Mutating a minibinder against a Bet v I family protein

The target is a Bet v I/Major latex protein domain-containing protein from Petrosaviidae, or possibly one domain of it.

Target sequence: MPRRIEAQTRVNVEVELLWRTFAEEYSVSWPKVNPEIVTNVEILQGDGGLGSLILLQFKPGGPTVAYQKTKIVECDKEKHQLGLQVLEGGHLSNGFTKYETYFKLTPLDDSNTLVDVAVECEPLMSPEEENQEAGEEELKAKTTNFPLLFFERLEAYLNKHAAAG

Starting binder sequence: NKRIYLYKAIFTVPLREYKDEESLKEIARRDIEYELGYGLNLDMDKADIRYEIDEKRKTLTIFVELESEQ

Predicted complex (target, then binder):
Amino acid sequence: MPRRIEAQTRVNVEVELLWRTFAEEYSVSWPKVNPEIVTNVEILQGDGGLGSLILLQFKPGGPTVAYQKTKIVECDKEKHQLGLQVLEGGHLSNGFTKYETYFKLTPLDDSNTLVDVAVECEPLMSPEEENQEAGEEELKAKTTNFPLLFFERLEAYLNKHAAAG
Amino acid sequence: NKRIYLYKAIFTVPLREYKDEESLKEIARRDIEYELGYGLNLDMDKADIRYEIDEKRKTLTIFVELESEQ
Repeated sequence: MPRRIEAQTRVNVEVELLWRTFAEEYSVSWPKVNPEIVTNVEILQGDGGLGSLILLQFKPGGPTVAYQKTKIVECDKEKHQLGLQVLEGGHLSNGFTKYETYFKLTPLDDSNTLVDVAVECEPLMSPEEENQEAGEEELKAKTTNFPLLFFERLEAYLNKHAAAG
Repeated sequence: NKRIYLYKAIFTVPLREYKDEESLKEIARRDIEYELGYGLNLDMDKADIRYEIDEKRKTLTIFVELESEQ
């Protein structure tokens, strides 16, 4: 059954710095911001923008395979929109048949950005069926990659970096 | 100080999961936590919940809007 979840929060970083760090410099920033989950990000094909194939490598020992191949299916620098489609591994090896994540950054003022995240997915099992087969601790482990928590960490990273500069 | 999250969720589930309108809150909490993560501090009593039934497809679609503090 198809699922769509949208989430929105305010981030205390101006939009161009946030966009550049998140959507253009991700091969450096994502492992720095979230090292306990993502150990490496590599561009396998393309220039890092629209149509690029990205390899994410994860810390071993979780319930999913240690990698994810993701295609950039939307990348609009003027509208600050980034779309990611899982092609292999990651969520597709963790109970989903489709998993796409879309981001939109909107300036609120000179130092604040509104972040919109949309997840479009198709689980292999309903949450009710999954809960009957898996324990609660296993289900919690499957749900550790919430994108808005990443933006909390990215905000902290960028504000610490700016204070140091 | 407080970080505020706005959630808007749309779930399509089998119609057989519908029991009553109160059960829609539990379905929504479970599905949001399953797909977005545990520990989101969701107060479903504050959620705006609507639903639609498609008899031909035997599906229930749930629309949720919720503001949360973290």

All structures and outcomes here come from computational prediction, not measurement, and real binding may differ.

The first variant puts methionine in place of binder Thr12, which sits in the first strand against target Met1. The mutation is predicted to destabilize the complex greatly. No reliable pose emerges, perhaps because threonine's branched side chain favors a strand shape that flexible methionine supports less well.

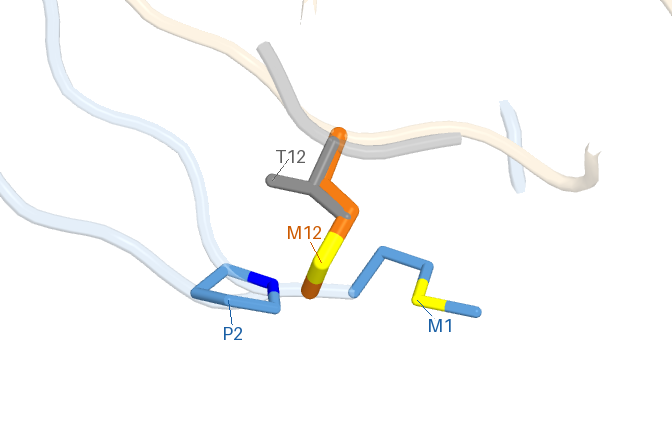
Methionine (orange) in place of Thr12 (gray), overlaid on the parent pose near target Met1 and Pro2 (blue). Dashes in these pictures mark polar contacts in a single prediction; some don't hold up in repeat predictions, and the text doesn't count them.

Aspartate goes in place of Leu36, a binder helix residue touching target Ile5 and Phe146. Strong destabilization is predicted. The binder has no dependable placement, probably because a charge is costly to bury among nonpolar side chains.

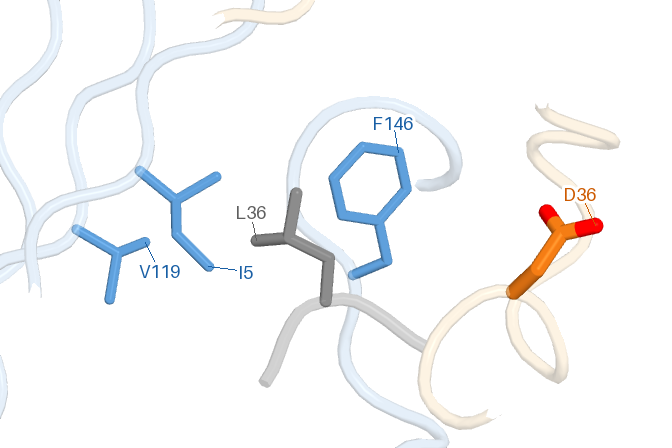
Aspartate in place of Leu36, overlaid on the parent pose near target Ile5, Val119 and Phe146.

In the following binder loop, leucine takes the place of Gly37, which grazes target Thr143. This is predicted to destabilize the complex severely, leaving the pose uncertain. The loop may need glycine's small size or its unusual backbone angles.

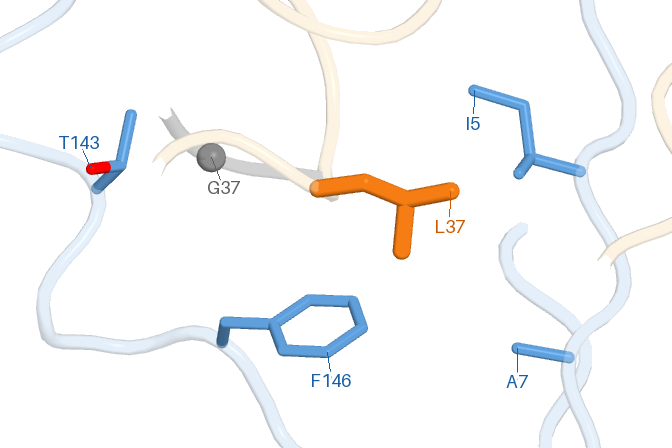
Leucine in place of Gly37, with target Ile5, Ala7, Thr143 and Phe146.

Next comes isoleucine in place of Phe11, a binder strand residue resting on target Arg3 and Ile5. The mutation is predicted to stabilize the complex greatly, and this variant becomes the parent sequence. Ile11 only brushes target Pro2 and Arg3, but binder Ile32 now meets target Ile5, and binder Glu35 hydrogen-bonds to target Tyr99. Removing the bulky ring may let the helix settle closer.

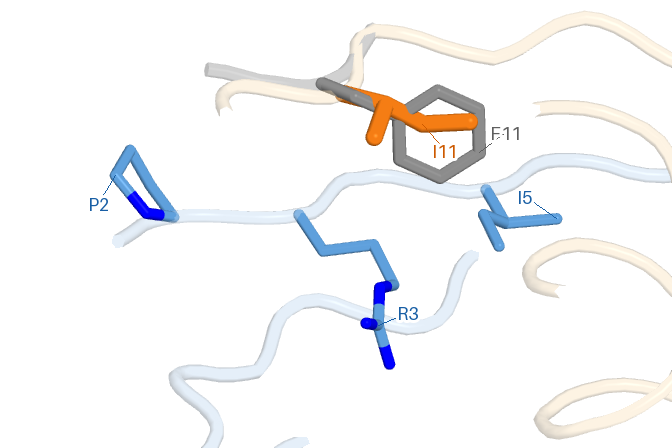
Isoleucine in place of Phe11, with target Pro2, Arg3 and Ile5.

One variant combines threonine in place of binder Arg3, alanine in place of Leu6 and glutamine in place of Arg30. In the parent, Arg3 forms salt bridges with target Glu152 and Glu155, Leu6 pairs with the backbone of target Gln8, and Arg30 touches target Glu136. Together the mutations are predicted to destabilize the complex sharply. No trustworthy pose remains; lost charge pairing could contribute, but the individual effects cannot be separated.

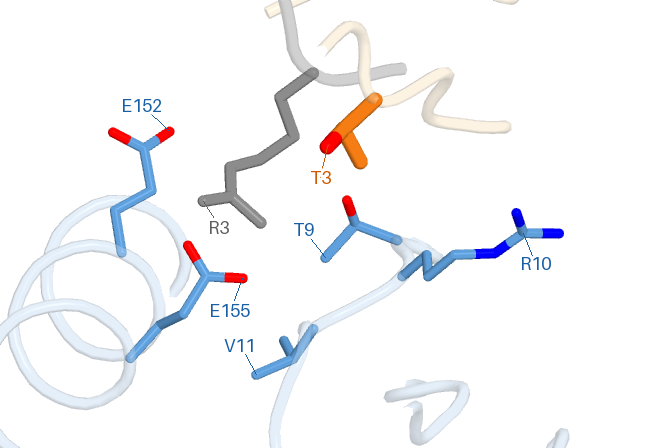
Threonine in place of binder Arg3, overlaid on the parent pose near target Arg10, Glu152 and Glu155.

Leucine is tried in place of Glu17, a binder loop residue near the similarly charged target Glu130. It is predicted to stabilize the complex and joins the parent sequence. Leu17 lies against target Asn131, while binder Arg30 gains a hydrogen bond to the backbone of target Ala134. Relief of charge repulsion is a likely reason.

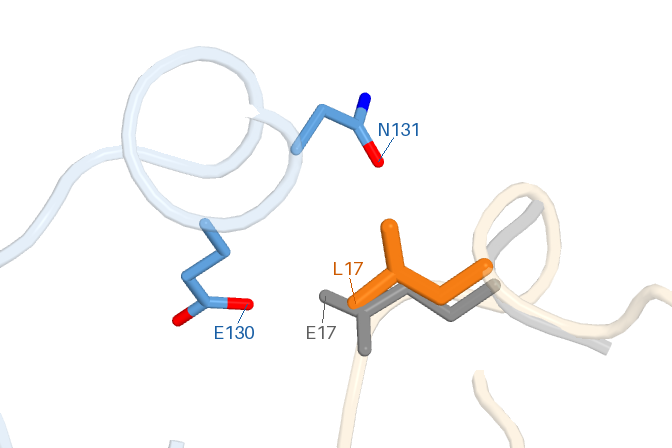
Leucine in place of Glu17, with target Glu130 and Asn131.

Binder Tyr7 rests on target Ala7 and Leu148, and the next variant has asparagine in its place. The prediction is a much less stable complex, with no well-defined pose. A short polar side chain probably cannot cover this nonpolar patch as the ring does.

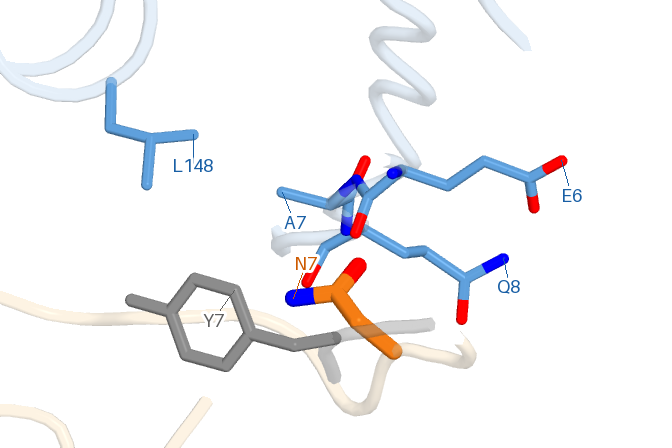
Asparagine in place of Tyr7, overlaid on the parent pose near target Ala7 and Leu148.

Glutamine goes in place of binder Glu35, which forms a salt bridge with target Arg3 and nestles among target Ile5, Phe96, Tyr99, Val119 and Cys121. Predicted stability is essentially unchanged, so the parent sequence stays. Gln35 loses the salt bridge but keeps the packing and hydrogen bonds, suggesting that the charge is dispensable.

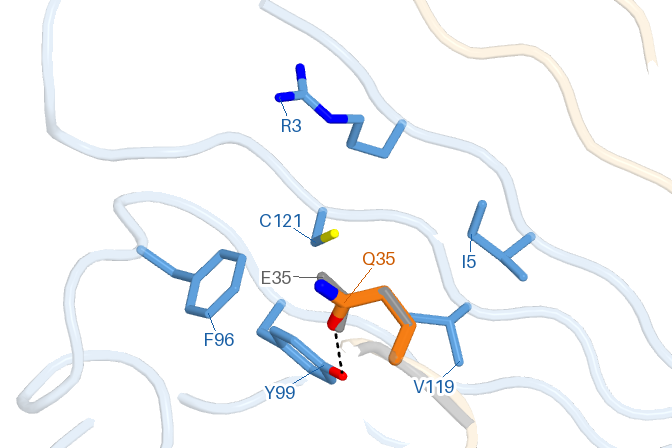
Glutamine in place of Glu35, with target Arg3, Ile5, Phe96 and Tyr99.

Another variant carries alanine in place of binder Glu26, glutamate in place of Tyr34 and glutamine in place of Leu40. Glu26 lies near target Glu136, Tyr34 contacts target Phe96, Leu139, Lys142 and Thr143, and Leu40 skims target Leu148. The combination is predicted to destabilize the complex greatly, and the binder cannot be placed reliably. Exchanging a well-packed ring for a charge is a plausible cause, though it is not tested alone.

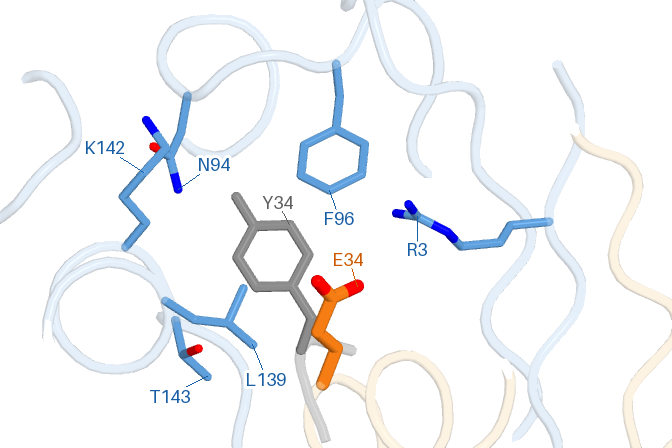
Glutamate in place of Tyr34, overlaid on the parent pose near target Phe96, Leu139, Lys142 and Thr143.

In the binder helix, leucine takes the place of Ile32, which leans on target Ile5. A large destabilization is predicted. Leu32 hardly reaches that residue, and binder Glu35 and Leu36 lose contact with target Val119 and Pro147, respectively. Moving the side chain's branch point may disturb how the helix sits.

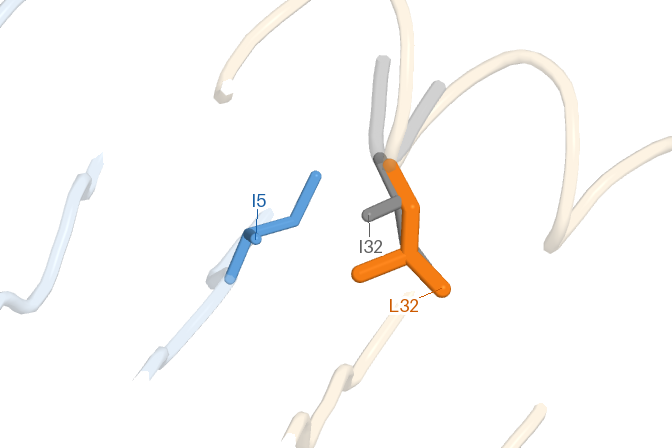
Leucine in place of Ile32, with target Ile5.

The next variant has arginine in place of binder Leu6, lysine in place of Glu26 and isoleucine in place of Glu35. The old residues respectively pair with the backbone of target Gln8, lie near target Glu136 and occupy the target pocket around Val119. This set is predicted to stabilize the complex, and all three mutations enter the parent sequence. Arg6 keeps the backbone pairing, Lys26 lightly touches target Glu128 and Gln132, and Ile35 fits against target Arg3, Ile5, Val119 and Cys121. Less repulsion and a more hydrophobic pocket residue may both help, but no single mutation can be credited.

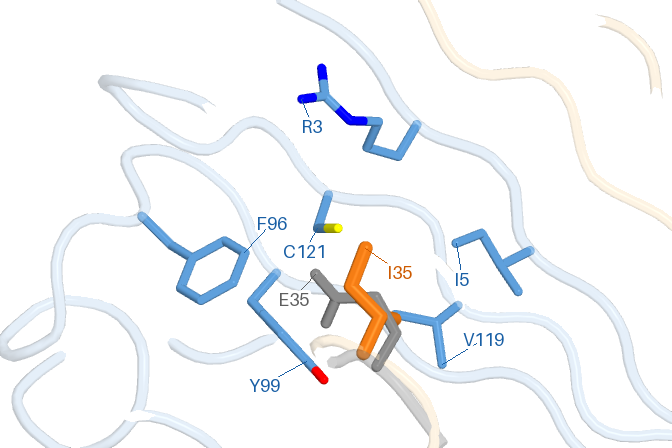
Isoleucine in place of Glu35, with target Arg3, Ile5, Val119 and Cys121.

On this new parent, leucine again goes in place of binder Ile32, still a neighbor of target Ile5. The mutation is predicted to destabilize the complex. Leu32 keeps that contact this time, but binder Tyr7 leaves target Leu148 and binder Arg29 loses its salt bridge to target Glu136. Both results suggest that isoleucine's shape helps position other parts of the binder.

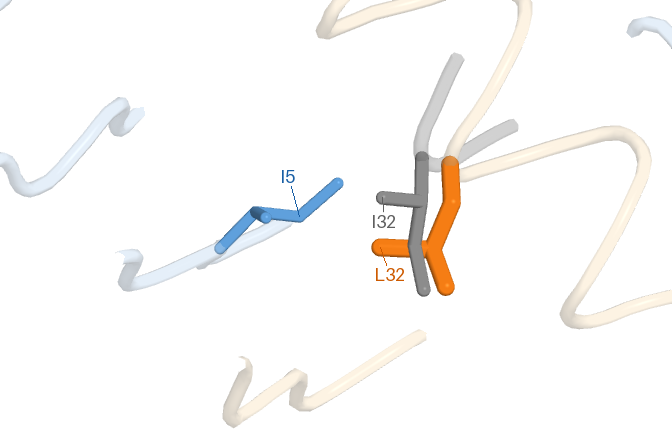
Leucine in place of Ile32, beside target Ile5.

Binder Ala9 touches target Ile5 from the first strand, and leucine now takes its place. Predicted stability falls steeply. Leu9 still reaches target Ile5, but binder Ile10 and Thr12 lose their backbone hydrogen bonds to target Arg4 and Pro2. The added bulk probably pries the paired strands apart.

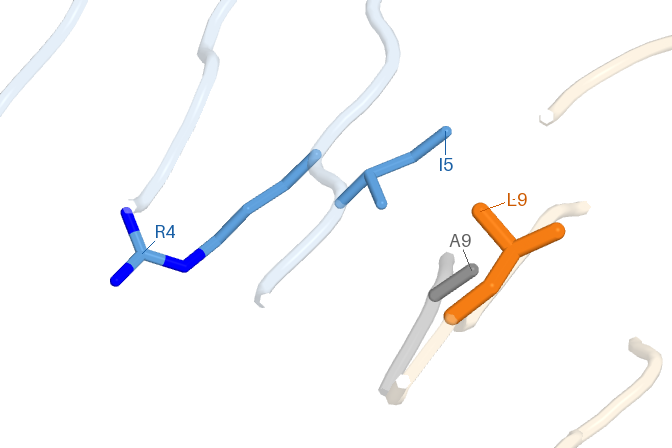
Leucine in place of Ala9, with target Arg4 and Ile5.

Lysine is tried in place of binder Arg3, which hydrogen-bonds to the backbone of target Arg10, touches target Glu152 and pairs with target Glu155. The complex is predicted to be about as stable as before, and arginine is retained. Lys3 preserves the hydrogen bond and the salt bridge, so either positive residue seems to serve.

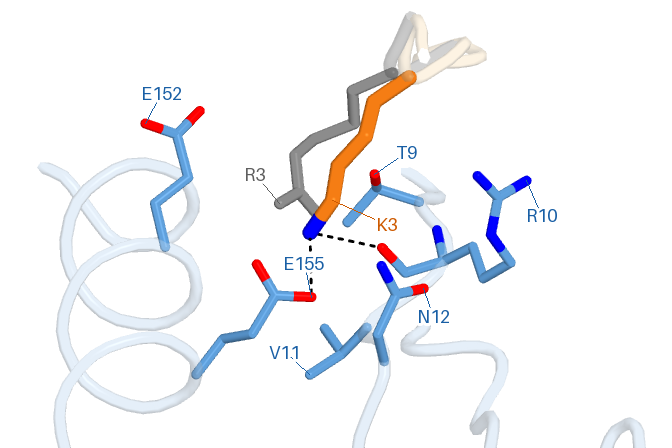
Lysine in place of binder Arg3, with target Arg10, Glu152 and Glu155.

Tryptophan goes in place of binder Leu36, which in this parent contacts target Ile5. It is predicted neither to stabilize nor to destabilize the complex appreciably, and the parent sequence stands. The ring spreads onto target residues including Ala7, Val117, Val119 and Leu148, while binder Tyr7 loses its own contact with target Leu148. There appears to be room for a large nonpolar group, with gains perhaps offset by losses elsewhere.

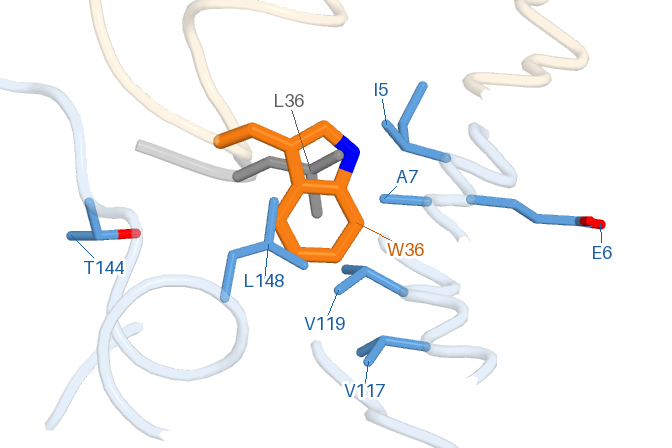
Tryptophan in place of Leu36, with target Ile5, Ala7, Val117, Val119 and Leu148.

Leucine takes the place of Tyr38, a binder loop residue lying across target Lys140, Thr143 and Phe146. The mutation is predicted to destabilize the complex. Of those partners, Leu38 keeps only Lys140, probably because it lacks the ring's reach.

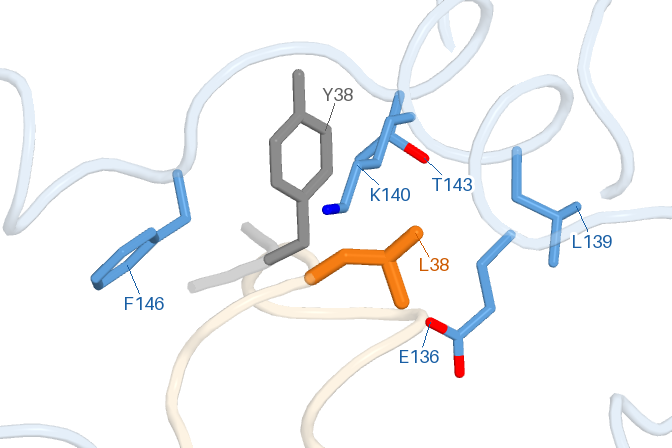
Leucine in place of Tyr38, with target Lys140, Thr143 and Phe146.

The best design overall carries isoleucine in place of Phe11, leucine in place of Glu17, arginine in place of Leu6, lysine in place of Glu26 and isoleucine in place of Glu35. Its interface is modelled with confidence, and its complex is predicted to be far more stable than the starting one.

Final binder sequence: NKRIYRYKAIITVPLRLYKDEESLKKIARRDIEYILGYGLNLDMDKADIRYEIDEKRKTLTIFVELESEQ

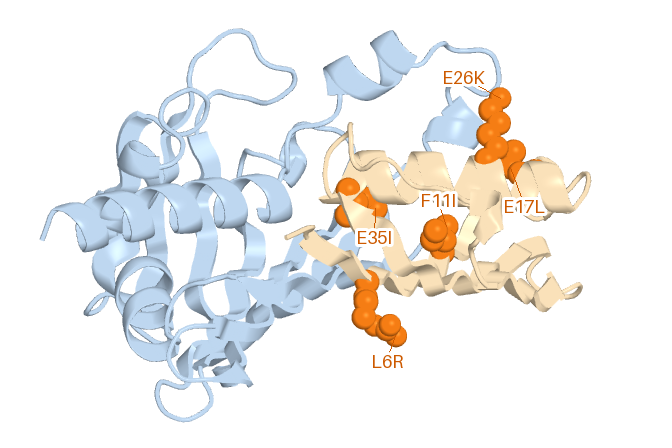
The whole final complex, with the target pale blue, the binder pale orange and side chains that differ from the start as orange spheres.

Against this target, the predictions favor a binder strand that pairs backbone to backbone with the target's stretch from Pro2 to Gln8. Along that binder strand they prefer a positive residue at position 3, tyrosine at 7, small alanine at 9, isoleucine over phenylalanine at 11, and threonine at 12. In the binder helix they favor nonpolar packing around target Ile5, with isoleucine at 32 and leucine or tryptophan at 36. Position 35 needs no charge, while the case for Ile35 and Tyr34 rests on combined mutations. In the binder loops, glycine at 37, tyrosine at 38 and an uncharged residue at 17, beside the target's acidic loop, are preferred.

The predictions argue against extra bulk at binder positions 9 and 37, a negative charge at 17 or 36, leucine at 32, and trading the rings at 7 and 38 for shorter side chains.